Client: My target is a nuclear transport factor 2 family protein from Bacteroidota, and my design is an 89-residue minibinder.

Target sequence: MNKMKILTIVLLSLLSCKLSAQQQDKELIKQTIEIYFDGWMTGDTSKIGKVMHSTCNLKTIKENEVVVIDRKSYLSRFKLRPKLENSFGRLISINVTGRTASAKCEIEIPERIFTDYFNMMKLNDEWYIVDKISTNILKIK

Starting binder: EDKELAEKLVKYLDEIAEQFGVAEDDKADFERMKEVVAAVGDGDEEKVLEAGEGLLSPEEIEALKEAIEAGEPAAKQFVQALYIALFYH

The predicted pose of the binder on its target:
């Protein structure tokens, strides 16, 4: 087997390893986001707190200003209760670069759709939400 | 009448807040939400606008009025979703 064929096989193997690692990261991010959805749906502070990094802030727009809620204040909104009915979490897209990522998510409830953009970081082999910006819309009719 | 339904919705909002929890920093705005609902039931447009300023958009105020006109099931569903948007999500 000549040197050109060996080099080609090595380069293809390295590319395959890179693609597999990226796919593994997307699956880990999905698991983190699913814990967020479940915690949100049930009011489970421990689940929300597990996936939100200590530095995480949540931001939205109110009257042309950015409103910021820190992690501590956000967690104080949660009280364990039965799972919210007719409500669904959806992961729309994930983009991963190294140990950083962004994810677009939706939470749909009977009257409204919330859109969440998460910024995420991998720390000690776990993915955390380090920032959320969000909006919501009334459903038509 | 809308006034009777609005009174039921205010009590329902208190039940929602007890089930979900209301953060200390949100208590003033939650009382304002209840004032908007009550004012819609009273037909007091000046109070609706005063209590809703900086809390509800004109679109949300109109949607609340429409939900109340549609009856108790629609109105309850609407105020729960509005609570979630303002104080939970």

What is the site like?

Consultant: The target offers a hydrophobic patch of W40, L84, I109 and F114, with the basic residues R77, R81 and R112 nearby. The binder lays helix 5 and its C-terminal residue across this surface, while helices 1, 2 and 4 add contacts around it. All structures and binding effects here are computed predictions, not measurements. Each mutant is built from and compared with the reference, meaning the best design so far.

Client: What does E60L, in binder helix 4, do?

Consultant: It is predicted to weaken binding greatly, so the starting design remains the reference. Binder E60 forms a salt bridge with target R112, which an uncharged leucine cannot do. The mutant has no reliable placement on the target, so the lost charge pair is a likely cause, but the new contacts are unknown.

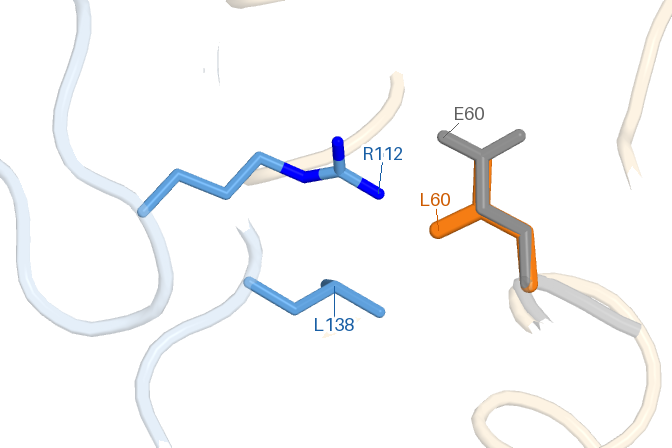
E60L, overlaid on the earlier design's pose near target R112 and L138, with the old side chain gray, the new one orange and target residues blue. The close-ups each come from a single predicted structure, whose polar contacts are dashed; the discussion ignores those that don't recur across predictions.

Client: How about F20W in helix 1, together with A85W and Y88K in helix 5?

Consultant: Predicted affinity falls sharply. Binder W20 keeps target R81 and adds L84, while W85 leaves target R112 and spreads over T60, F114, T135 and N136. Binder K88 trades the tyrosine's contacts with target W40, F78 and R81 for R77, and binder Q77 loses its hydrogen bond to target E111. Crowding or a positive charge among arginines could be responsible, but the swaps cannot be separated.

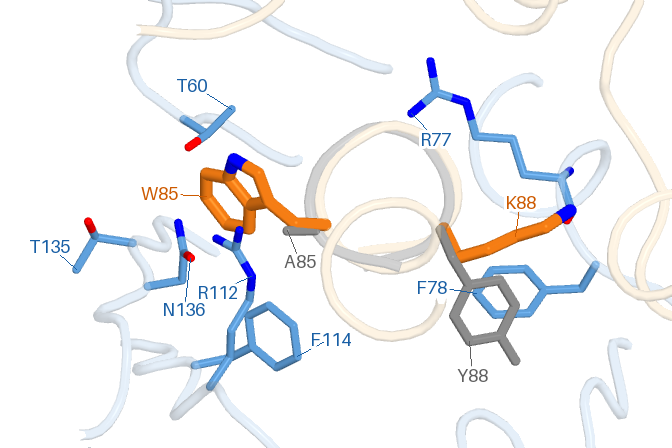
Y88K and A85W, with target residues including T60, R77, F114 and N136.

Client: And L82M, in helix 5?

Consultant: Predicted affinity is essentially unchanged, and the leucine stays. Either side chain only grazes target R112, so this exchange of similar hydrophobic residues probably matters little to the interface. Binder A81 gains contact with target I109, while binder G54 loses a backbone hydrogen bond to target K62.

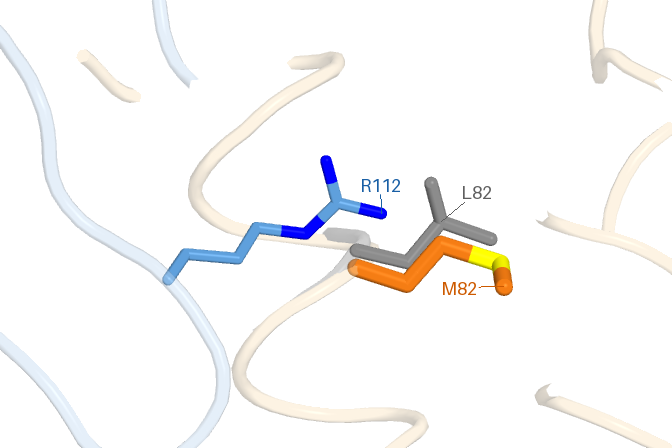
L82M beside target R112.

Client: What happens with Y88Q?

Consultant: It is predicted to strengthen binding, and this mutant becomes the reference. Like the tyrosine, glutamine rests against target F78 and hydrogen-bonds to R81. It now bonds to target W40 through its own backbone and adds a hydrogen bond to the backbone of R77. Binder F20 also gains a backbone bond with target K79, and binder A23 meets target R77. The slimmer polar side chain may let the binder settle closer.

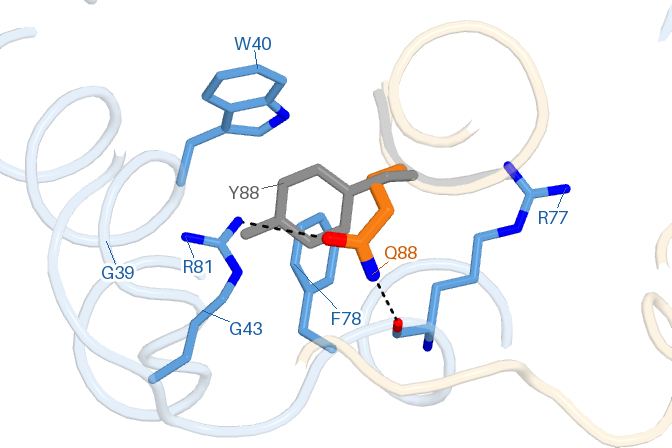
Y88Q among target W40, R77, F78 and R81.

Client: What about Q19R, in helix 1?

Consultant: There is no real change in predicted affinity, so the swap is not kept. Binder Q19 only brushes the target loop from K79 to P82, and arginine skims much the same stretch without forming a firm interaction.

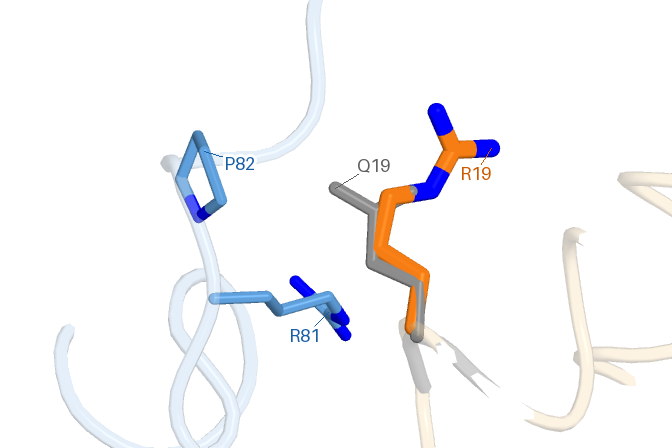
Q19R near target R81 and P82.

Client: How does F78V, in binder helix 5, fare?

Consultant: Predicted affinity falls a long way. The binder's phenylalanine spans target E111 and L138, whereas valine reaches only E111. Binder Q88 also loses its hydrogen bond to target R81, though binder E60 gains packing against target R112. Valine is probably too short for this space, and its branched shape is less suited to a helix.

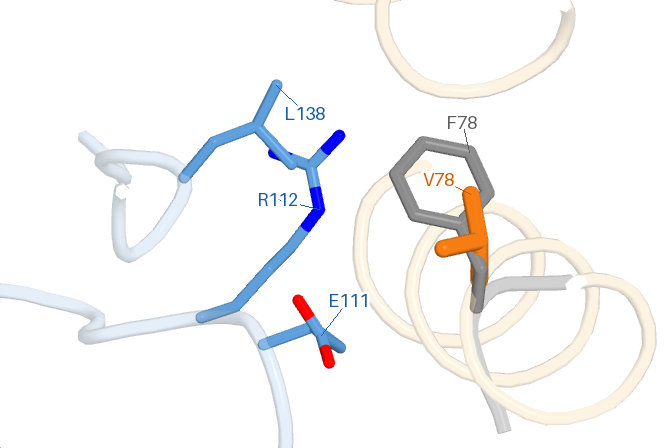
F78V with target E111, R112 and L138.

Client: What does F20Q do?

Consultant: The swap is predicted to weaken binding. Glutamine preserves the backbone hydrogen bond with target K79 and the contact with R81, but gives up the ring's contact with target L84. Binder H89 also loses its backbone bond to target Y74. This suggests that the ring supplies useful hydrophobic cover.

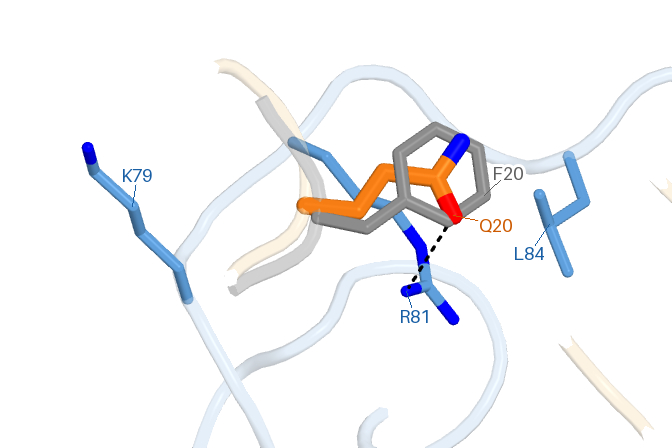
F20Q beside target K79, R81 and L84.

Client: Suppose F20D and A85L are combined with H89W at the C-terminus?

Consultant: Predicted affinity drops steeply, and the mutant's position on the target is too uncertain to read contacts from. In the reference, binder F20 lies against target R81 and L84, binder A85 against target R112 and F114, and binder H89 hydrogen-bonds to target D116. Replacing a ring with a charge or enlarging the other residues could disturb that fit, but no single swap can be blamed.

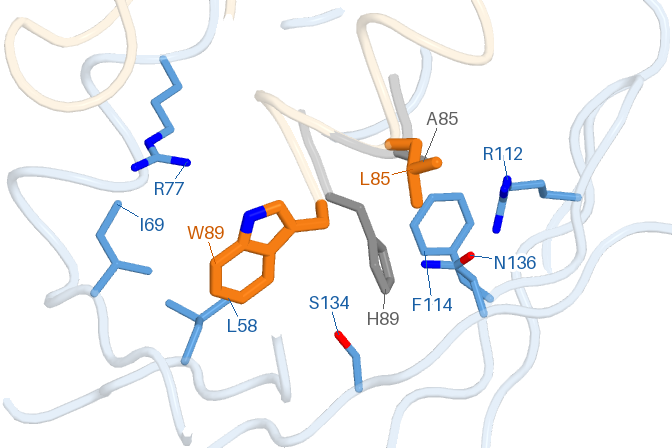
H89W and A85L, with target residues including R77, R112, F114 and N136.

Client: And E59W in helix 4, with Q77F and Q88L in helix 5?

Consultant: Together they are predicted to weaken binding severely. Binder W59 has only a glancing contact with target L138, where glutamate sits firmly. Binder F77 keeps target P110 but cannot hydrogen-bond to E111. Binder L88 leans on target R77 without the glutamine's bonds to W40, R77 and R81, and binder F20, A23 and F78 lose contacts too. The missing hydrogen bonds are a plausible cause.

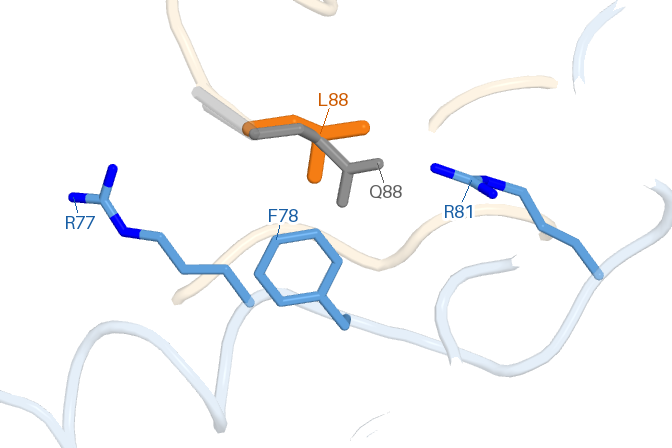
Q88L with target R77, F78 and R81.

Client: What comes of A81S, in the middle of helix 5?

Consultant: Predicted affinity rises, so A81S joins Y88Q in the reference. Alanine nestles against target I109, E111 and R112. Serine stays against E111 and gains a backbone hydrogen bond to R112. Elsewhere, binder E18 forms a salt bridge with target K79, while binder Q88 loses its bond to target R81. Since the new hydrogen bond involves the backbone, the benefit may come from a small shift in seating.

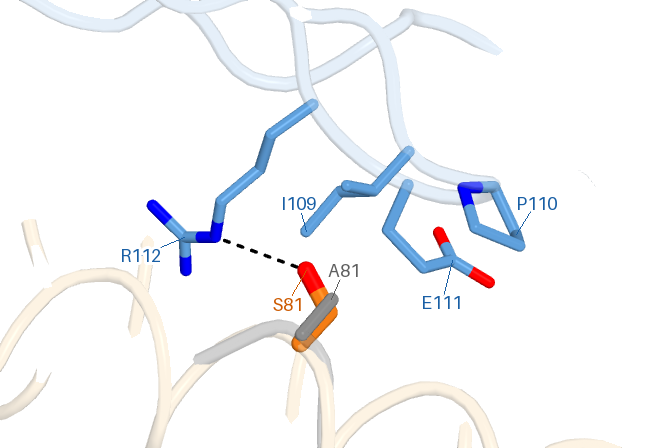
A81S against target I109, P110, E111 and R112.

Client: What about H89Q?

Consultant: This swap is predicted to strengthen binding and is carried forward. Glutamine keeps the histidine's backbone hydrogen bonds to target Y74 and K132 and its contact with F114. It gives up the bond to target D116, but fits against T60, S134 and T135 and hydrogen-bonds to N136, including its backbone. A flexible amide, able to donate and accept hydrogen bonds, seems well matched to this polar strand.

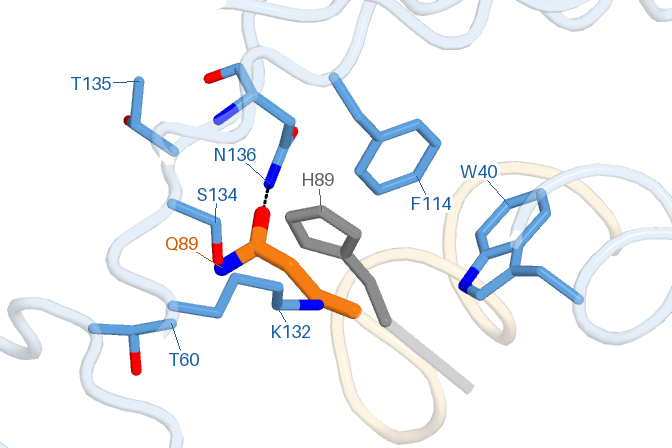
H89Q with target residues including T60, F114, S134, T135 and N136.

Client: What does E59W do alone?

Consultant: Predicted affinity holds about level, and the glutamate stays. Tryptophan loses the contact with target L138 and finds no lasting partner, while binder F78 slips off target E111. That tolerance suggests Q77F, Q88L or the combination drives the loss in the earlier triple mutant, although the reference now differs.

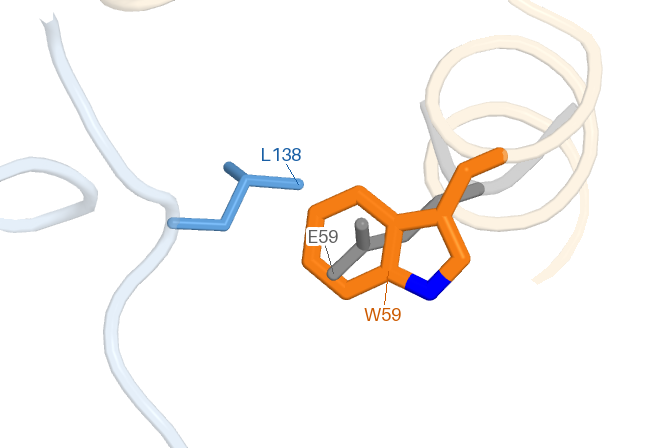
E59W near target L138.

Client: And G54E, in the loop before helix 4?

Consultant: It makes little difference to predicted binding and is not adopted. Glycine sits at the fringe of target K62 and E63, and glutamate makes a backbone hydrogen bond to K62. The new carboxylate forms no salt bridge, which may be why it adds nothing.

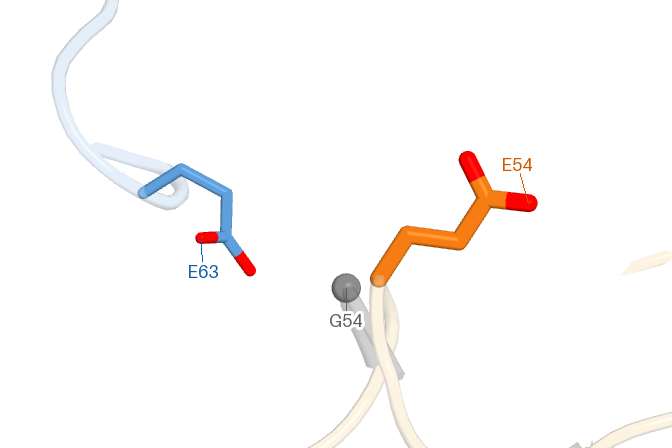
G54E beside target E63.

Client: How about V22L in the loop after helix 1, E60D in helix 4 and L86N in helix 5?

Consultant: Predicted affinity rises, and all three enter the reference. Binder D60 keeps the salt bridge with target R112 on a shorter side chain. Binder L22 just reaches target R77, where valine has no stable contact, and position 86 stays clear of the target either way. Binder Q89 loses its bond to the backbone of target N136. These contacts do not explain the gain or single out a swap.

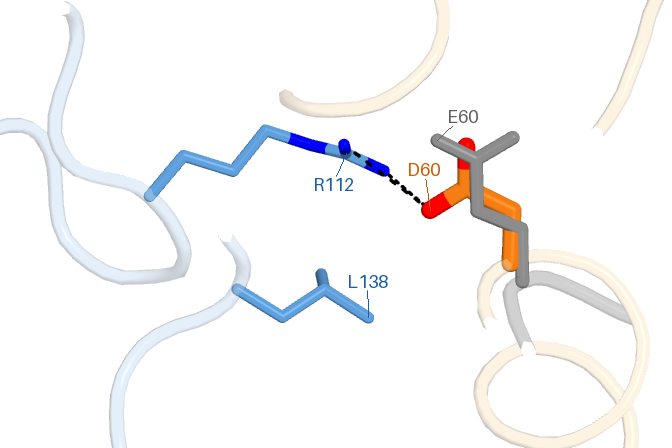
E60D with target R112 and L138.

Client: What happens with D29E, in helix 2?

Consultant: Predicted affinity scarcely moves, so the aspartate remains. Its salt bridge with target K62 fades to a faint contact with glutamate. Binder Q89 regains its bond to the backbone of target N136, and binder E59 leaves target L138. Either the changes offset each other or this salt bridge is worth little.

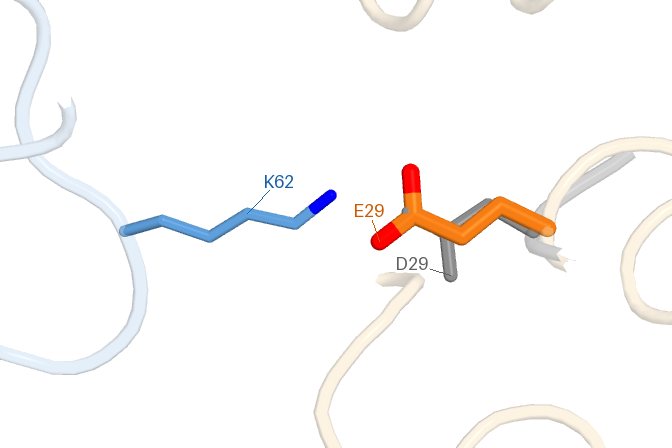
D29E near target K62.

Client: And F20I?

Consultant: Isoleucine is predicted to weaken binding. Like glutamine here, it retains target K79 and R81 but misses L84. Among other shifts, binder Q89 comes away from target T60 and F114. With a polar and an aliphatic replacement both falling short, the ring's reach and shape appear to matter beyond hydrophobicity alone.

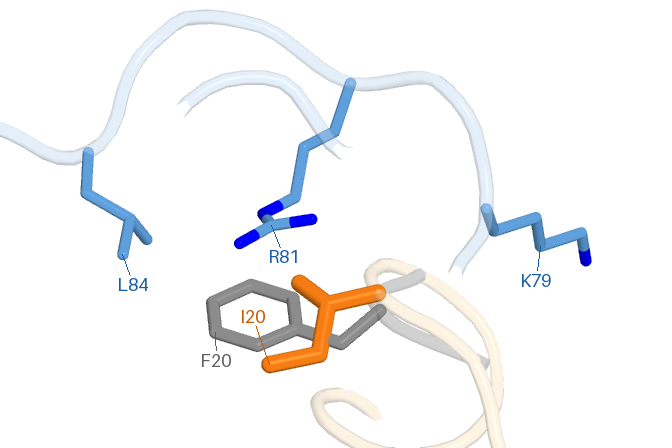
F20I beside target K79, R81 and L84.

Client: What does F87P, near the end of helix 5, do?

Consultant: It brings a large fall in predicted affinity. Proline presses against target R77, which phenylalanine hardly reaches, but the neighbors rearrange. Binder Q88 exchanges its backbone bond to target W40 for bonds to T60 and R77, and binder A23 moves from target R77 to S76. Proline lacks the backbone NH that a helix relies on, so it probably distorts this final turn.

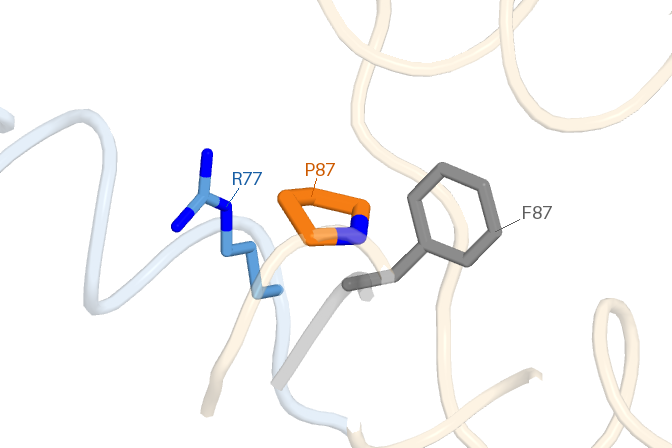
F87P next to target R77.

Client: How does Q19T fare?

Consultant: Predicted binding is much the same, and the reference stands. Threonine, like glutamine and arginine, makes only light contact with target K79, L80 and R81. This binder side chain seems to contribute little.

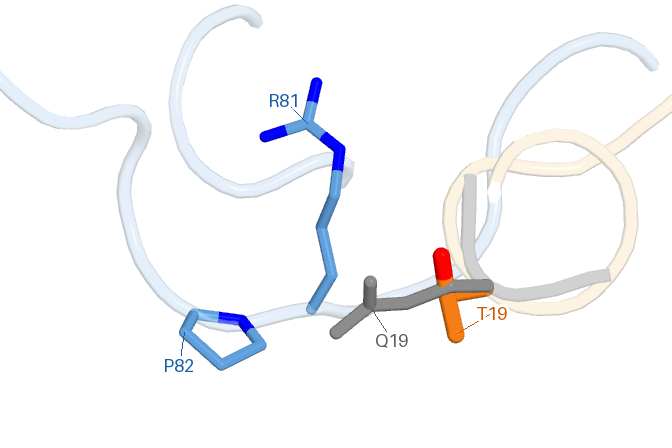
Q19T near target R81 and P82.

Client: What about I84R, in helix 5?

Consultant: It is predicted to weaken binding drastically. Binder I84 sits among target W40, L84, I109 and F114. Arginine keeps only I109 and brings its positive charge close to target R81. Lost hydrophobic packing and charge repulsion probably both contribute.

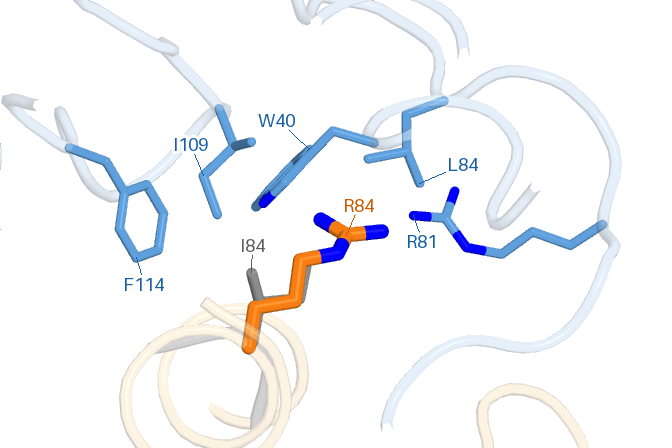
I84R among target W40, R81, L84, I109 and F114.

Client: Which design is best overall?

Consultant: It is the one carrying V22L, E60D, A81S, L86N, Y88Q and H89Q. Its predicted affinity is far above that of the start, and its interface is modelled with confidence.

Final binder: EDKELAEKLVKYLDEIAEQFGLAEDDKADFERMKEVVAAVGDGDEEKVLEAGEGLLSPEDIEALKEAIEAGEPAAKQFVQSLYIANFQQ

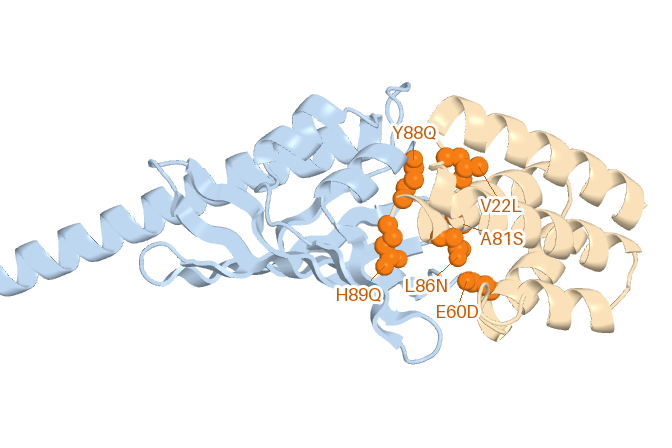
The final complex, with the target pale blue, the binder pale orange and side chains that differ from the start as orange spheres.

Client: So what does this target want from a binder?

Consultant: The predictions favor hydrophobic anchors: binder I84 in the patch around target W40 and F114, binder F78 reaching target L138, and binder F20 covering target R81 and L84. Around them they favor polar residues, with serine at binder position 81, glutamines at 88 and 89 for hydrogen bonding, and an acid at 60 to pair with target R112. Binder positions 19, 29, 54, 59 and 82 tolerate the swaps tried, without predicted gain. The predictions argue against shrinking the aromatic anchors, removing the charge at 60, placing a positive charge at 84 or putting proline in helix 5. Combinations that load the interface with larger hydrophobic residues are also disfavored.